Engineer: Which surface does this antibody Fv cover? Its target is a helix-turn-helix domain-containing protein from uncultured Cohaesibacter sp.

Target sequence: MTNDHPVRAYRKKHDLSSREAGRLFGCAGSTIDRLEQEGRAPSPELMQRMIDVSDGELLPNDFYKLPKPSNQTAA

Starting design: VH: EVQLVESGGGLVQPGGSLRLSCAASGFTSNINWLSWVRQAPGKGLEWVATIHWVEGETYYLDSVKGRFTISRDSSKNTLYLQMNSLRAEDTAVYYCAPDGSIRNGYWGQGTLVTVSS VL: DIQMTQSPSSLSASVGDRVTITCKASQNVKFQLAWYQQKPGKAPKTLIYLASRLQTGVPSRFSGSGSGTDFTLTISSLQPEDFATYFCLQFKSDKSTFGQGTKVEIK

Here is the predicted structure of the unmutated complex.
Amino acid sequence: MTNDHPVRAYRKKHDLSSREAGRLFGCAGSTIDRLEQEGRAPSPELMQRMIDVSDGELLPNDFYKLPKPSNQTAA
Amino acid sequence: EVQLVESGGGLVQPGGSLRLSCAASGFTSNINWLSWVRQAPGKGLEWVATIHWVEGETYYLDSVKGRFTISRDSSKNTLYLQMNSLRAEDTAVYYCAPDGSIRNGYWGQGTLVTVSS
Amino acid sequence: DIQMTQSPSSLSASVGDRVTITCKASQNVKFQLAWYQQKPGKAPKTLIYLASRLQTGVPSRFSGSGSGTDFTLTISSLQPEDFATYFCLQFKSDKSTFGQGTKVEIK
């Protein structure tokens, strides 16, 4: 599916679990899960870290129109 | 920038307990993940445990899981390592260090733990 | 668990030499690799974070390269203060692991 949350798309492309992505971006894995599940943009500080760490692969515009959380909520 | 100072090391018998502290001072807002790393005399570095400073998520080396607990007290800017059921192979200098994901990562000076009869 | 294998275990070099140390991961660690320097009796010091990014205050003669499983630390012109032991660390998995270390000696 091409309509994933930007963070989910990034971590799947790079073969990262949510825990591994959190380790990389400087947040808890549960924070990654919540952003994806709730369809939320990261905080400004976390967004800047994601942009920097991803070397521009993630950009501010990627978080402008987030997909609705239409996926099933079950694990 | 951020200074990390470890304390609480000492001599303890096998099966004993010890609590290490790592005081963080300076500008701490860019600390995300903090780790305990140990080095046995004459040996290389071994990662022990990691905690997310704000959110409290933790990870442990298998050989210490269930015996060691990493925690923090943000009101005191202090990281802790509670070590229970200590074994001779836990003898090492213990360092407090930021994770490898951040700029400006400075290690503490280390504190020696000796587990001996 | 992800094993990190450094090569060589030790080397001898002269001031001014180009020194290359490699670190090989048993599994893909992407860019989640760091390099550290440790002098005898001292705490380790971070040189490189995120595989290739130079830590604040680290001289530009140090550089890191690679991604995935094969990583290199390079010292372009060895200085007297660079004689030390160097370690790589992966932090992709929940359980971080260090390489065994590479000792760089004079001569």
């Amino acid at each position: 599916m091409t309509n994933d949350h930007p963070v989910r798309a990034y971590r799947k492309k790079h073969d990262l679990s949510s825990r591994e992505a959190g380790r990389l971006f400087g947040c808890a894995g549960s924070t990654i899960d919540r952003l994806e599940q709730e369809g939320r943009a990261p905080s400004p500080e976390l967004m800047q870290r994601m942009i920097d760490v991803s070397d521009g692969e993630l950009l501010p515009n990627d978080f402008y129109k987030l997909p609705k959380p239409s996926n099933q909520t079950a694990a | 920038e951020v200074q990390l100072v470890e304390s609480g090391g000492g001599l303890v018998q096998p099966g004993g307990s010890l609590r290490l502290s790592c005081a963080a001072s300076g500008f701490t807002s860019n600390i995300n993940w903090l780790s305990w790393v140990r080095q046995a005399p004459g040996k290389g570095l071994e990662w022990v445990a990691t905690i997310h400073w704000v959110e409290g998520e933790t990870y442990y080396l298998d050989s210490v899981k269930g015996r060691f607990t990493i925690s923090r007290d943000s009101s005191k800017n202090t990281l802790y390592l509670q070590m229970n059921s200590l074994r001779a192979e836990d003898t090492a200098v213990y360092y407090c260090a930021p994770d490898g994901s951040i700029r400006n990562g400075y290690w503490g000076q280390g504190t020696l733990v000796t587990v001996s009869s | 668990d992800i094993q990190m294998t450094q090569s060589p275990s030790s080397l001898s070099a002269s001031v001014g030499d180009r020194v290359t140390i490699t670190c090989k991961a048993s599994q893909n660690v992407k860019f989640q690799l760091a390099w550290y320097q440790q002098k005898p009796g001292k705490a380790p010091k971070t040189l490189i974070y995120l595989a290739s990014r130079l830590q604040t205050g680290v001289p530009s003669r140090f550089s890191g390269s690679g991604s995935g499983t094969d990583f290199t630390l390079t010292i372009s012109s060895l200085q007297p203060e660079d004689f030390a032991t160097y370690f790589c660390l992966q932090f992709k998995s929940d359980k971080s692991t260090f390489g065994q270390g590479t000792k760089v000696e004079i001569k």

Analyst: It covers a helix bearing target Arg19, Arg23 and Leu24, the loop from Gly26 to Ala28, and neighboring patches around His14 and Val53. Numbering is sequential along each chain. All structures and binding effects here are predictions, not measurements, and may be mistaken.

Engineer: What does heavy-chain Glu57→Arg do?

Analyst: The glutamate forms a salt bridge with target Arg19 and a hydrogen bond to the Gly29 backbone. The variant is predicted to bind more weakly than the start, which remains our reference, the best design so far. No reliable pose emerges, so repulsion between the arginines is only a plausible explanation.

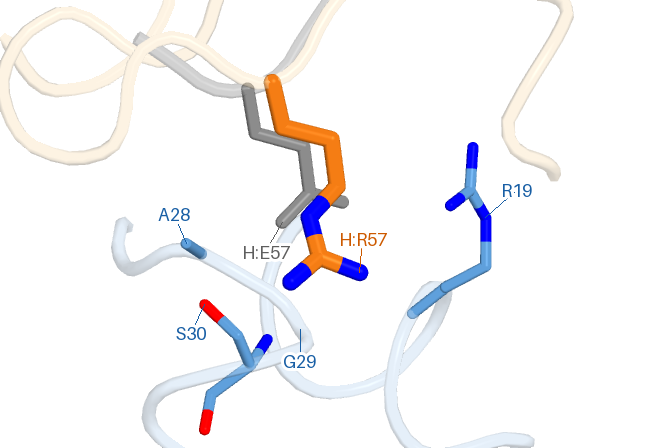
Heavy-chain Glu57→Arg is overlaid on the earlier pose, with the old side chain gray, the new one orange, and target Arg19, Ala28, Gly29 and Ser30 blue. Dashes in these pictures mark polar contacts in a single prediction; the text follows the consensus of the predictions, so the two can differ.

Engineer: And heavy-chain Glu57→Asn?

Analyst: The same links to target Arg19 and Gly29 are at stake, and the calculation disfavors this swap too. The pose is again uncertain, but a shorter, neutral side chain may be unable to replace them.

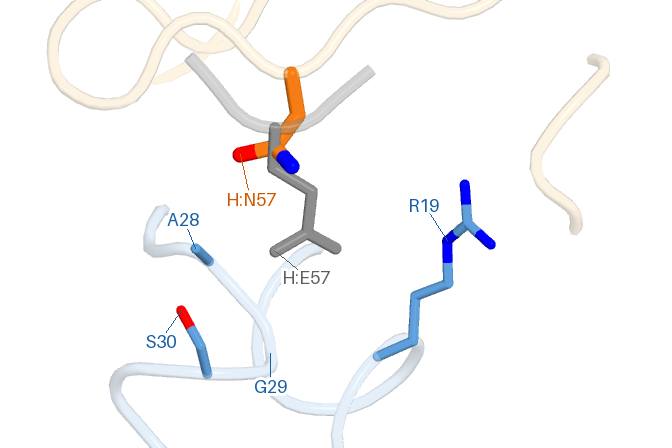
Heavy-chain Glu57→Asn is shown near target Arg19, Ala28, Gly29 and Ser30.

Engineer: What about heavy-chain Asn32→Tyr with light-chain Asp94→Glu?

Analyst: The asparagine rests against target Gly26, and the aspartate pairs with Arg19. Predicted affinity rises, making this the reference. The tyrosine keeps the Gly26 contact and reaches target Arg49. The glutamate retains the salt bridge, lies along Arg19 and hydrogen-bonds to target Arg23 through its backbone. Extra reach may help at both sites, though neither swap is isolated.

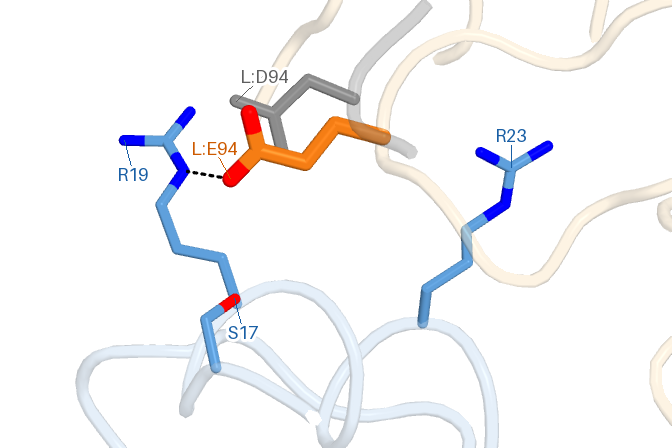
Light-chain Asp94→Glu appears beside target Ser17, Arg19 and Arg23.

Engineer: How do heavy-chain Ile31→Leu and His52→Gln fare together?

Analyst: The isoleucine has no lasting contact, while the histidine touches target Cys27 and hydrogen-bonds to the Gly26 backbone. The pair is predicted to boost binding, and both swaps carry forward.

The glutamine preserves the histidine's contacts. The leucine settles against target Gly26, Glu45, Leu46 and Arg49, with its backbone bonding to Arg49. Heavy-chain Ser29, Tyr32 and Tyr59 gain hydrogen bonds to target Glu45, Gly26 and Arg19, respectively, while heavy-chain Glu55 loses one to target Thr31. Leucine branches farther from the backbone than isoleucine, which may help seat the loop, but the result belongs to the pair.

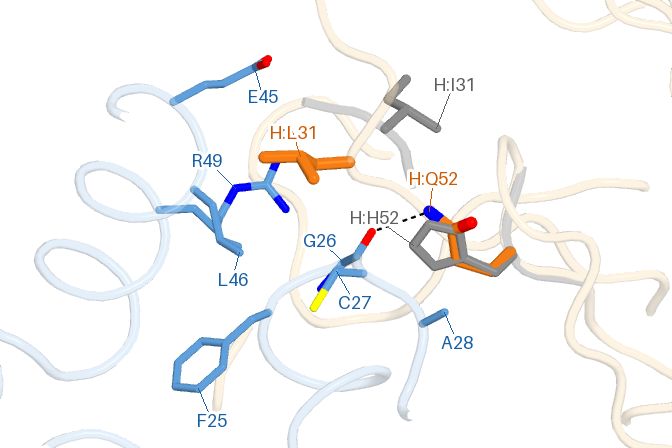
Heavy-chain Ile31→Leu and His52→Gln are shown with target Gly26, Cys27, Glu45, Leu46 and Arg49, the old binder overlaid on the new pose.

Engineer: What happens with light-chain Arg53→Gln and Glu94→Ser?

Analyst: The arginine makes a salt bridge with target Asp52 and bonds to the backbones of Asp52 and Val53. The glutamate engages target Arg19 and Arg23. The predicted effect is negative, so the reference stands. The glutamine finds no stable partner, and the serine keeps only the backbone bond to Arg23. Losing these charge pairs probably outweighs the restored bond from heavy-chain Glu55 to target Thr31.

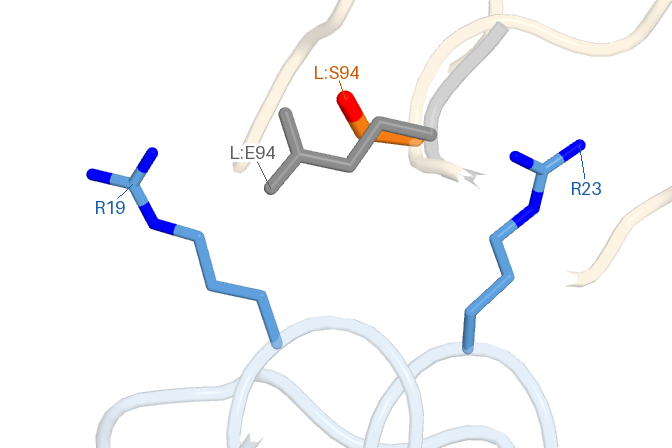
Light-chain Glu94→Ser is drawn with target Arg19 and Arg23.

Engineer: And heavy-chain Tyr59→His with light-chain Phe31→Ser?

Analyst: The tyrosine leans on target Arg19 and hydrogen-bonds to it, and the phenylalanine touches Leu24. Predicted affinity is about unchanged, and neither swap is kept. The histidine only grazes Arg19, and the serine has no persistent contact. Heavy-chain Glu55 gains a hydrogen bond to target Thr31 and a salt bridge with Arg34, which may compensate.

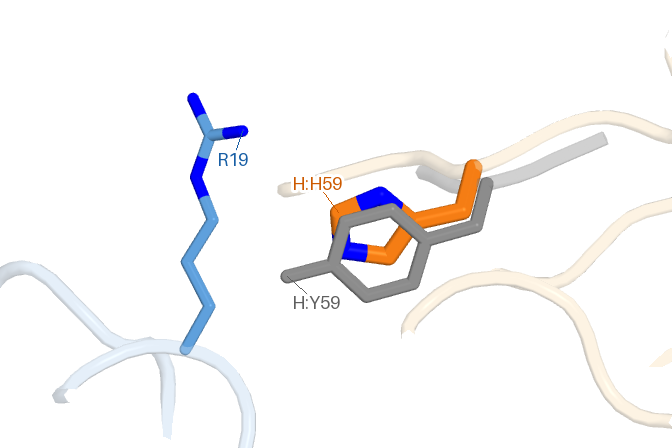
Heavy-chain Tyr59→His is shown beside target Arg19.

Engineer: What comes of heavy-chain Ser29→Lys and Leu31→His?

Analyst: The serine bonds to target Glu45, and the leucine sits among Gly26, Glu45, Leu46 and Arg49. This variant is disfavored by the calculation. The lysine does not engage, and the histidine keeps only Glu45 and Leu46. Contacts shift elsewhere too: heavy-chain Glu55 gains a salt bridge with target Arg34, while light-chain Arg53 loses its bridge with target Asp52. A poorer fit of the edited loop is a likely cause, and either swap could contribute.

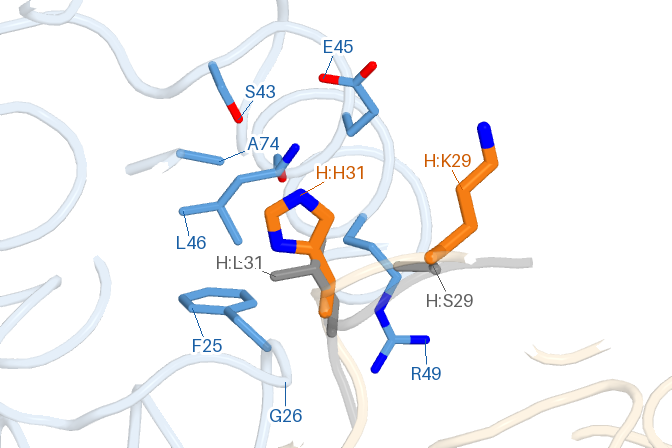
Heavy-chain Ser29→Lys and Leu31→His appear with target Gly26, Glu45, Leu46 and Arg49.

Engineer: What does light-chain Lys30→Phe do?

Analyst: The lysine touches just target His14. The variant is predicted to bind more tightly and becomes the reference. The ring nestles among target Tyr10, His14, Leu16 and Leu24. Nearby, light-chain Phe31 reaches target Val53 and light-chain Gln32 bonds to the target Glu20 backbone, although light-chain Lys92 loses its salt bridge with Glu20. This largely nonpolar patch probably suits an aromatic ring better than a flexible, charged side chain.

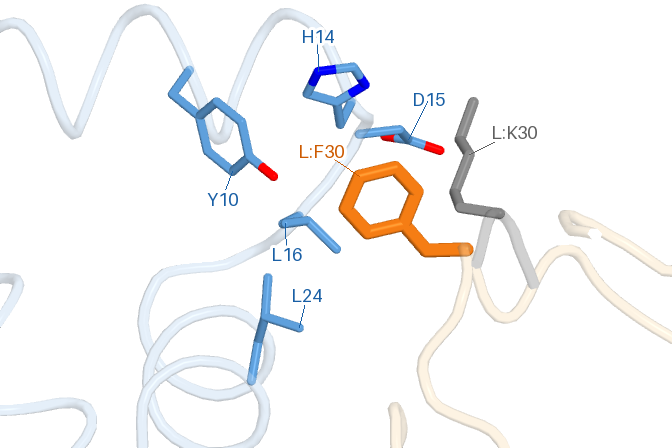
Light-chain Lys30→Phe is shown with target Tyr10, His14, Leu16 and Leu24.

Engineer: How about heavy-chain Glu57→Ser and Tyr59→Lys?

Analyst: In this reference, the glutamate touches target Ala28 and bonds to the Gly29 backbone, while the tyrosine lies against Arg19 and Arg23. Predicted affinity falls sharply. Neither replacement holds a contact, and heavy-chain Leu31 loses its backbone bond to target Arg49. Serine may be too short, and lysine brings positive charge toward an already positive surface.

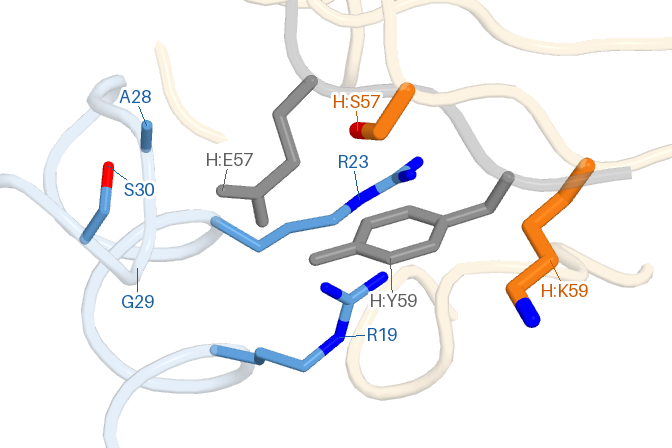
Heavy-chain Glu57→Ser and Tyr59→Lys are drawn near target Arg19, Arg23, Ala28 and Gly29.

Engineer: And heavy-chain Asn30→Lys with Tyr32→Leu?

Analyst: The asparagine only brushes target Gly26 and Glu45, and the tyrosine now shares a backbone-to-backbone hydrogen bond with Gly26. The predicted effect is roughly neutral, leaving the reference in place. The lysine stays peripheral, and the leucine keeps the backbone bond, which apparently does not require an aromatic side chain.

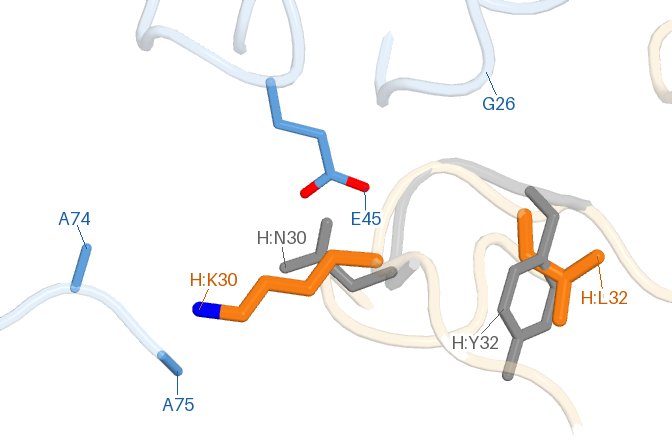
Heavy-chain Asn30→Lys and Tyr32→Leu appear near target Gly26, Glu45 and Ala74.

Engineer: What follows from light-chain Gln32→Phe?

Analyst: The glutamine bonds to the target Glu20 backbone and touches Leu24. The swap is predicted to diminish binding. The new ring contacts target Leu16 and Leu24 but cannot make that hydrogen bond, and light-chain Phe30 loses its hold on target Tyr10, Leu16 and Leu24. The rings seem to compete for one patch, and added heavy-chain contacts with target Arg23 and Leu24 apparently fail to compensate.

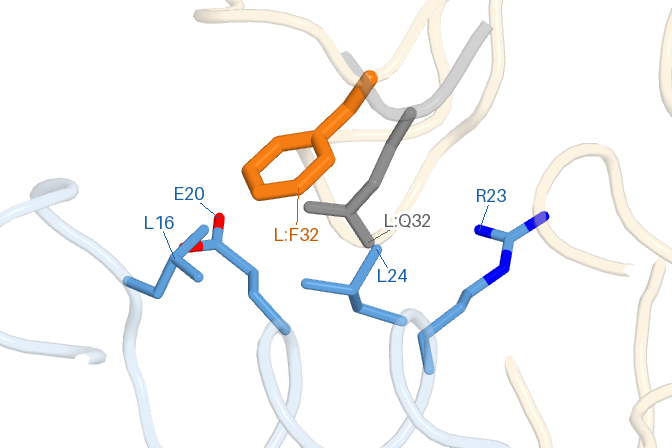
Light-chain Gln32→Phe is shown with target Leu16, Glu20, Arg23 and Leu24.

Engineer: How do light-chain Phe31→Met and Lys92→Arg compare with the reference?

Analyst: The phenylalanine meets target Leu24 and Val53, and the lysine meets Leu16 and Glu20. Predicted affinity holds about level, so neither swap is adopted. Methionine covers the same residues. Arginine adds a salt bridge with Glu20 and a bond to the target Asp15 backbone, but heavy-chain Tyr59 and light-chain Glu94 lose their packing against target Arg19. The gains and losses may cancel.

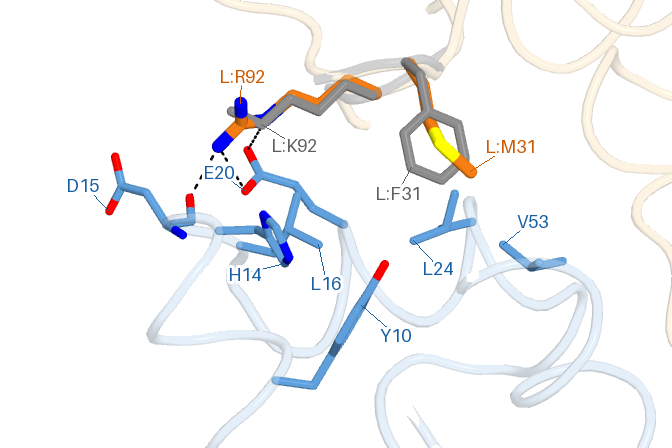
Light-chain Phe31→Met and Lys92→Arg are drawn with target Asp15, Leu16, Glu20, Leu24 and Val53.

Engineer: What about heavy-chain Leu31→Glu with light-chain Phe30→Leu?

Analyst: The original leucine fits against target Glu45, Leu46 and Arg49, and the phenylalanine spans Tyr10, His14, Leu16 and Leu24. The calculation disfavors the variant. The glutamate keeps the backbone bond to Arg49 but rests on target Cys27 instead, and the new light-chain leucine reaches only His14 and Leu16. Reduced nonpolar packing at either site could explain it.

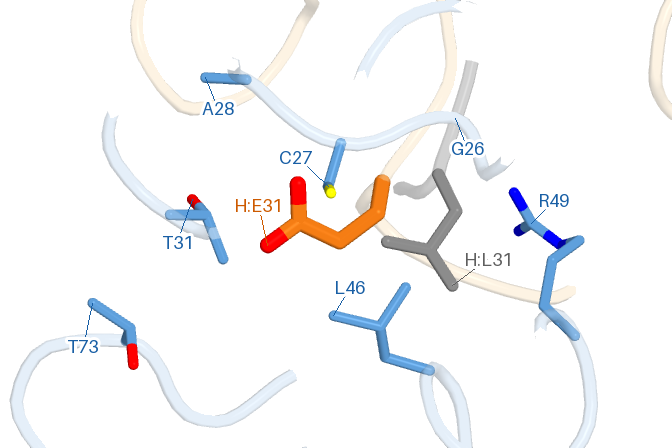
Heavy-chain Leu31→Glu appears with target Gly26, Cys27, Leu46 and Arg49.

Engineer: And heavy-chain Leu31→Ile with Gln52→Tyr?

Analyst: The leucine occupies that same site by target Leu46, while the glutamine bonds to the Gly26 backbone and touches Cys27 and Ala28. This variant is predicted to bind far more weakly. The isoleucine loses contact, and the tyrosine keeps the packing without the hydrogen bond. Heavy-chain Tyr32 gains packing on target Gly26 and Arg49, but it and heavy-chain Trp33 lose bonds to the target backbone at Gly26 and Gly22, respectively. Altered branching, added bulk or both may unseat these loops.

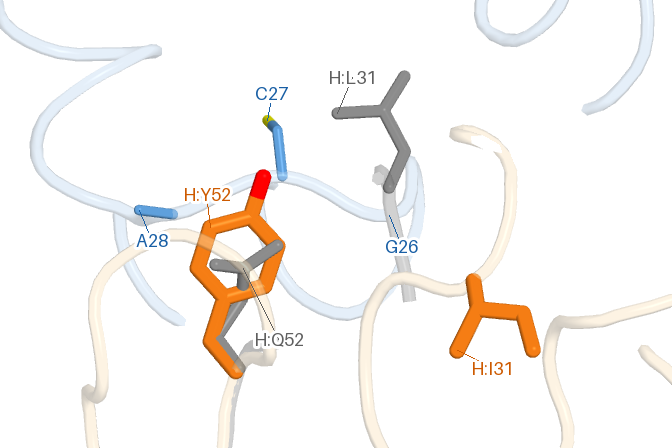
Heavy-chain Leu31→Ile and Gln52→Tyr are shown with target Gly26, Cys27 and Ala28, the old binder overlaid on the new pose.

Engineer: What does light-chain Ser96→Ala change?

Analyst: The serine hydrogen-bonds to target Arg23. Predicted binding is essentially the same, and the reference stays. Alanine merely skims Arg23, suggesting that the bond is dispensable, perhaps because that arginine has other partners, including heavy-chain Asp99.

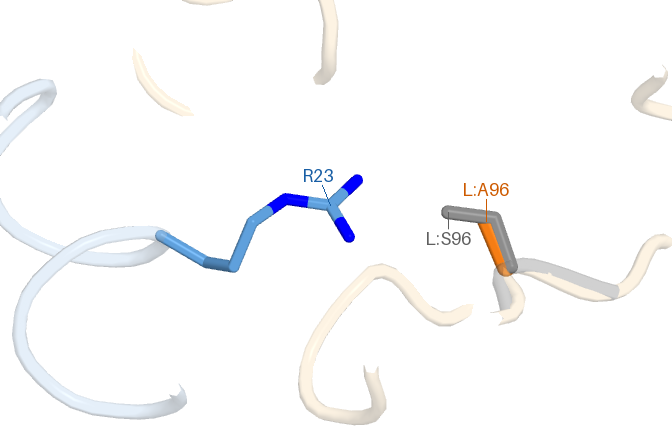
Light-chain Ser96→Ala is drawn beside target Arg23.

Engineer: How do heavy-chain Leu31→Gly and Tyr32→Lys fare?

Analyst: The leucine contacts target Glu45, Leu46 and Arg49, and the tyrosine's backbone bonds to Gly26. The predicted effect is strongly negative. Both replacements make only glancing contact, and heavy-chain Trp33 and Gln52 lose their bonds to target Gly22 and Gly26, respectively. Glycine removes the side chain and adds flexibility, which may loosen the loop, though the lysine could share responsibility.

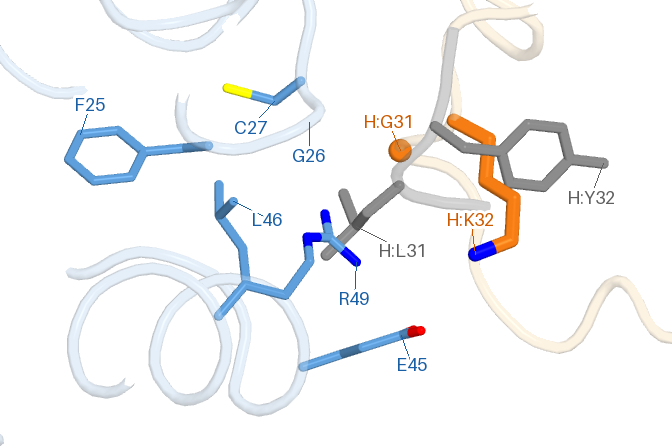
Heavy-chain Leu31→Gly and Tyr32→Lys appear with target Gly26, Cys27, Glu45, Leu46 and Arg49.

Engineer: Which design comes out best overall?

Analyst: The one carrying heavy-chain Ile31→Leu, Asn32→Tyr and His52→Gln with light-chain Lys30→Phe and Asp94→Glu. It is predicted to bind far more tightly than the start, and its interface is modelled with confidence.

Final design: VH: EVQLVESGGGLVQPGGSLRLSCAASGFTSNLYWLSWVRQAPGKGLEWVATIQWVEGETYYLDSVKGRFTISRDSSKNTLYLQMNSLRAEDTAVYYCAPDGSIRNGYWGQGTLVTVSS VL: DIQMTQSPSSLSASVGDRVTITCKASQNVFFQLAWYQQKPGKAPKTLIYLASRLQTGVPSRFSGSGSGTDFTLTISSLQPEDFATYFCLQFKSEKSTFGQGTKVEIK

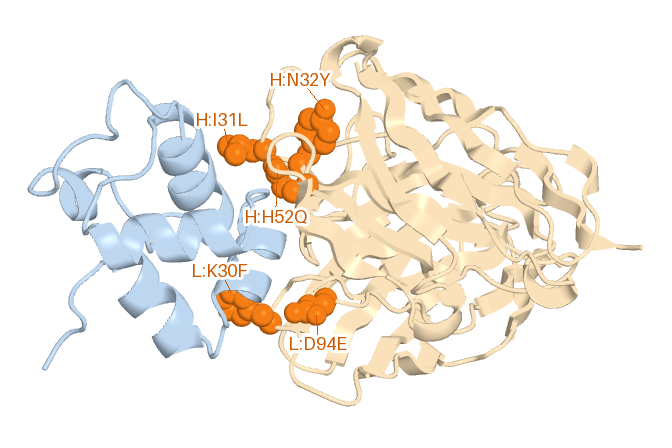
The whole final complex shows the target in pale blue and the binder in pale orange, with side chains that differ from the start as orange spheres.

Engineer: So what does this target want from a binder?

Analyst: The predictions favor nonpolar anchors at two sites: phenylalanine at light-chain 30, against target Tyr10, His14, Leu16 and Leu24, and leucine at heavy-chain 31, beside target Leu46 and Arg49. Only the first is supported by a lone swap. Between them, the favored design bonds to the target backbone through heavy-chain Tyr32, Trp33, Gln52 and Glu57 and light-chain Gln32. It also matches charges, with light-chain Glu94 facing target Arg19, heavy-chain Asp99 facing target Arg23, and light-chain Arg53 facing target Asp52 and Asp55.

Heavy-chain 30 and light-chain 31, 92 and 96 appear tolerant of the swaps tried, and heavy-chain 32 accepts leucine. The predictions argue against replacing heavy-chain Glu57 or crowding light-chain Phe30 with another ring at light-chain 32. On the evidence of paired swaps, they also discourage stripping the light-chain salt bridges, putting lysine at heavy-chain 59 beside the target's arginines, and placing a polar, tiny or beta-branched residue at heavy-chain 31.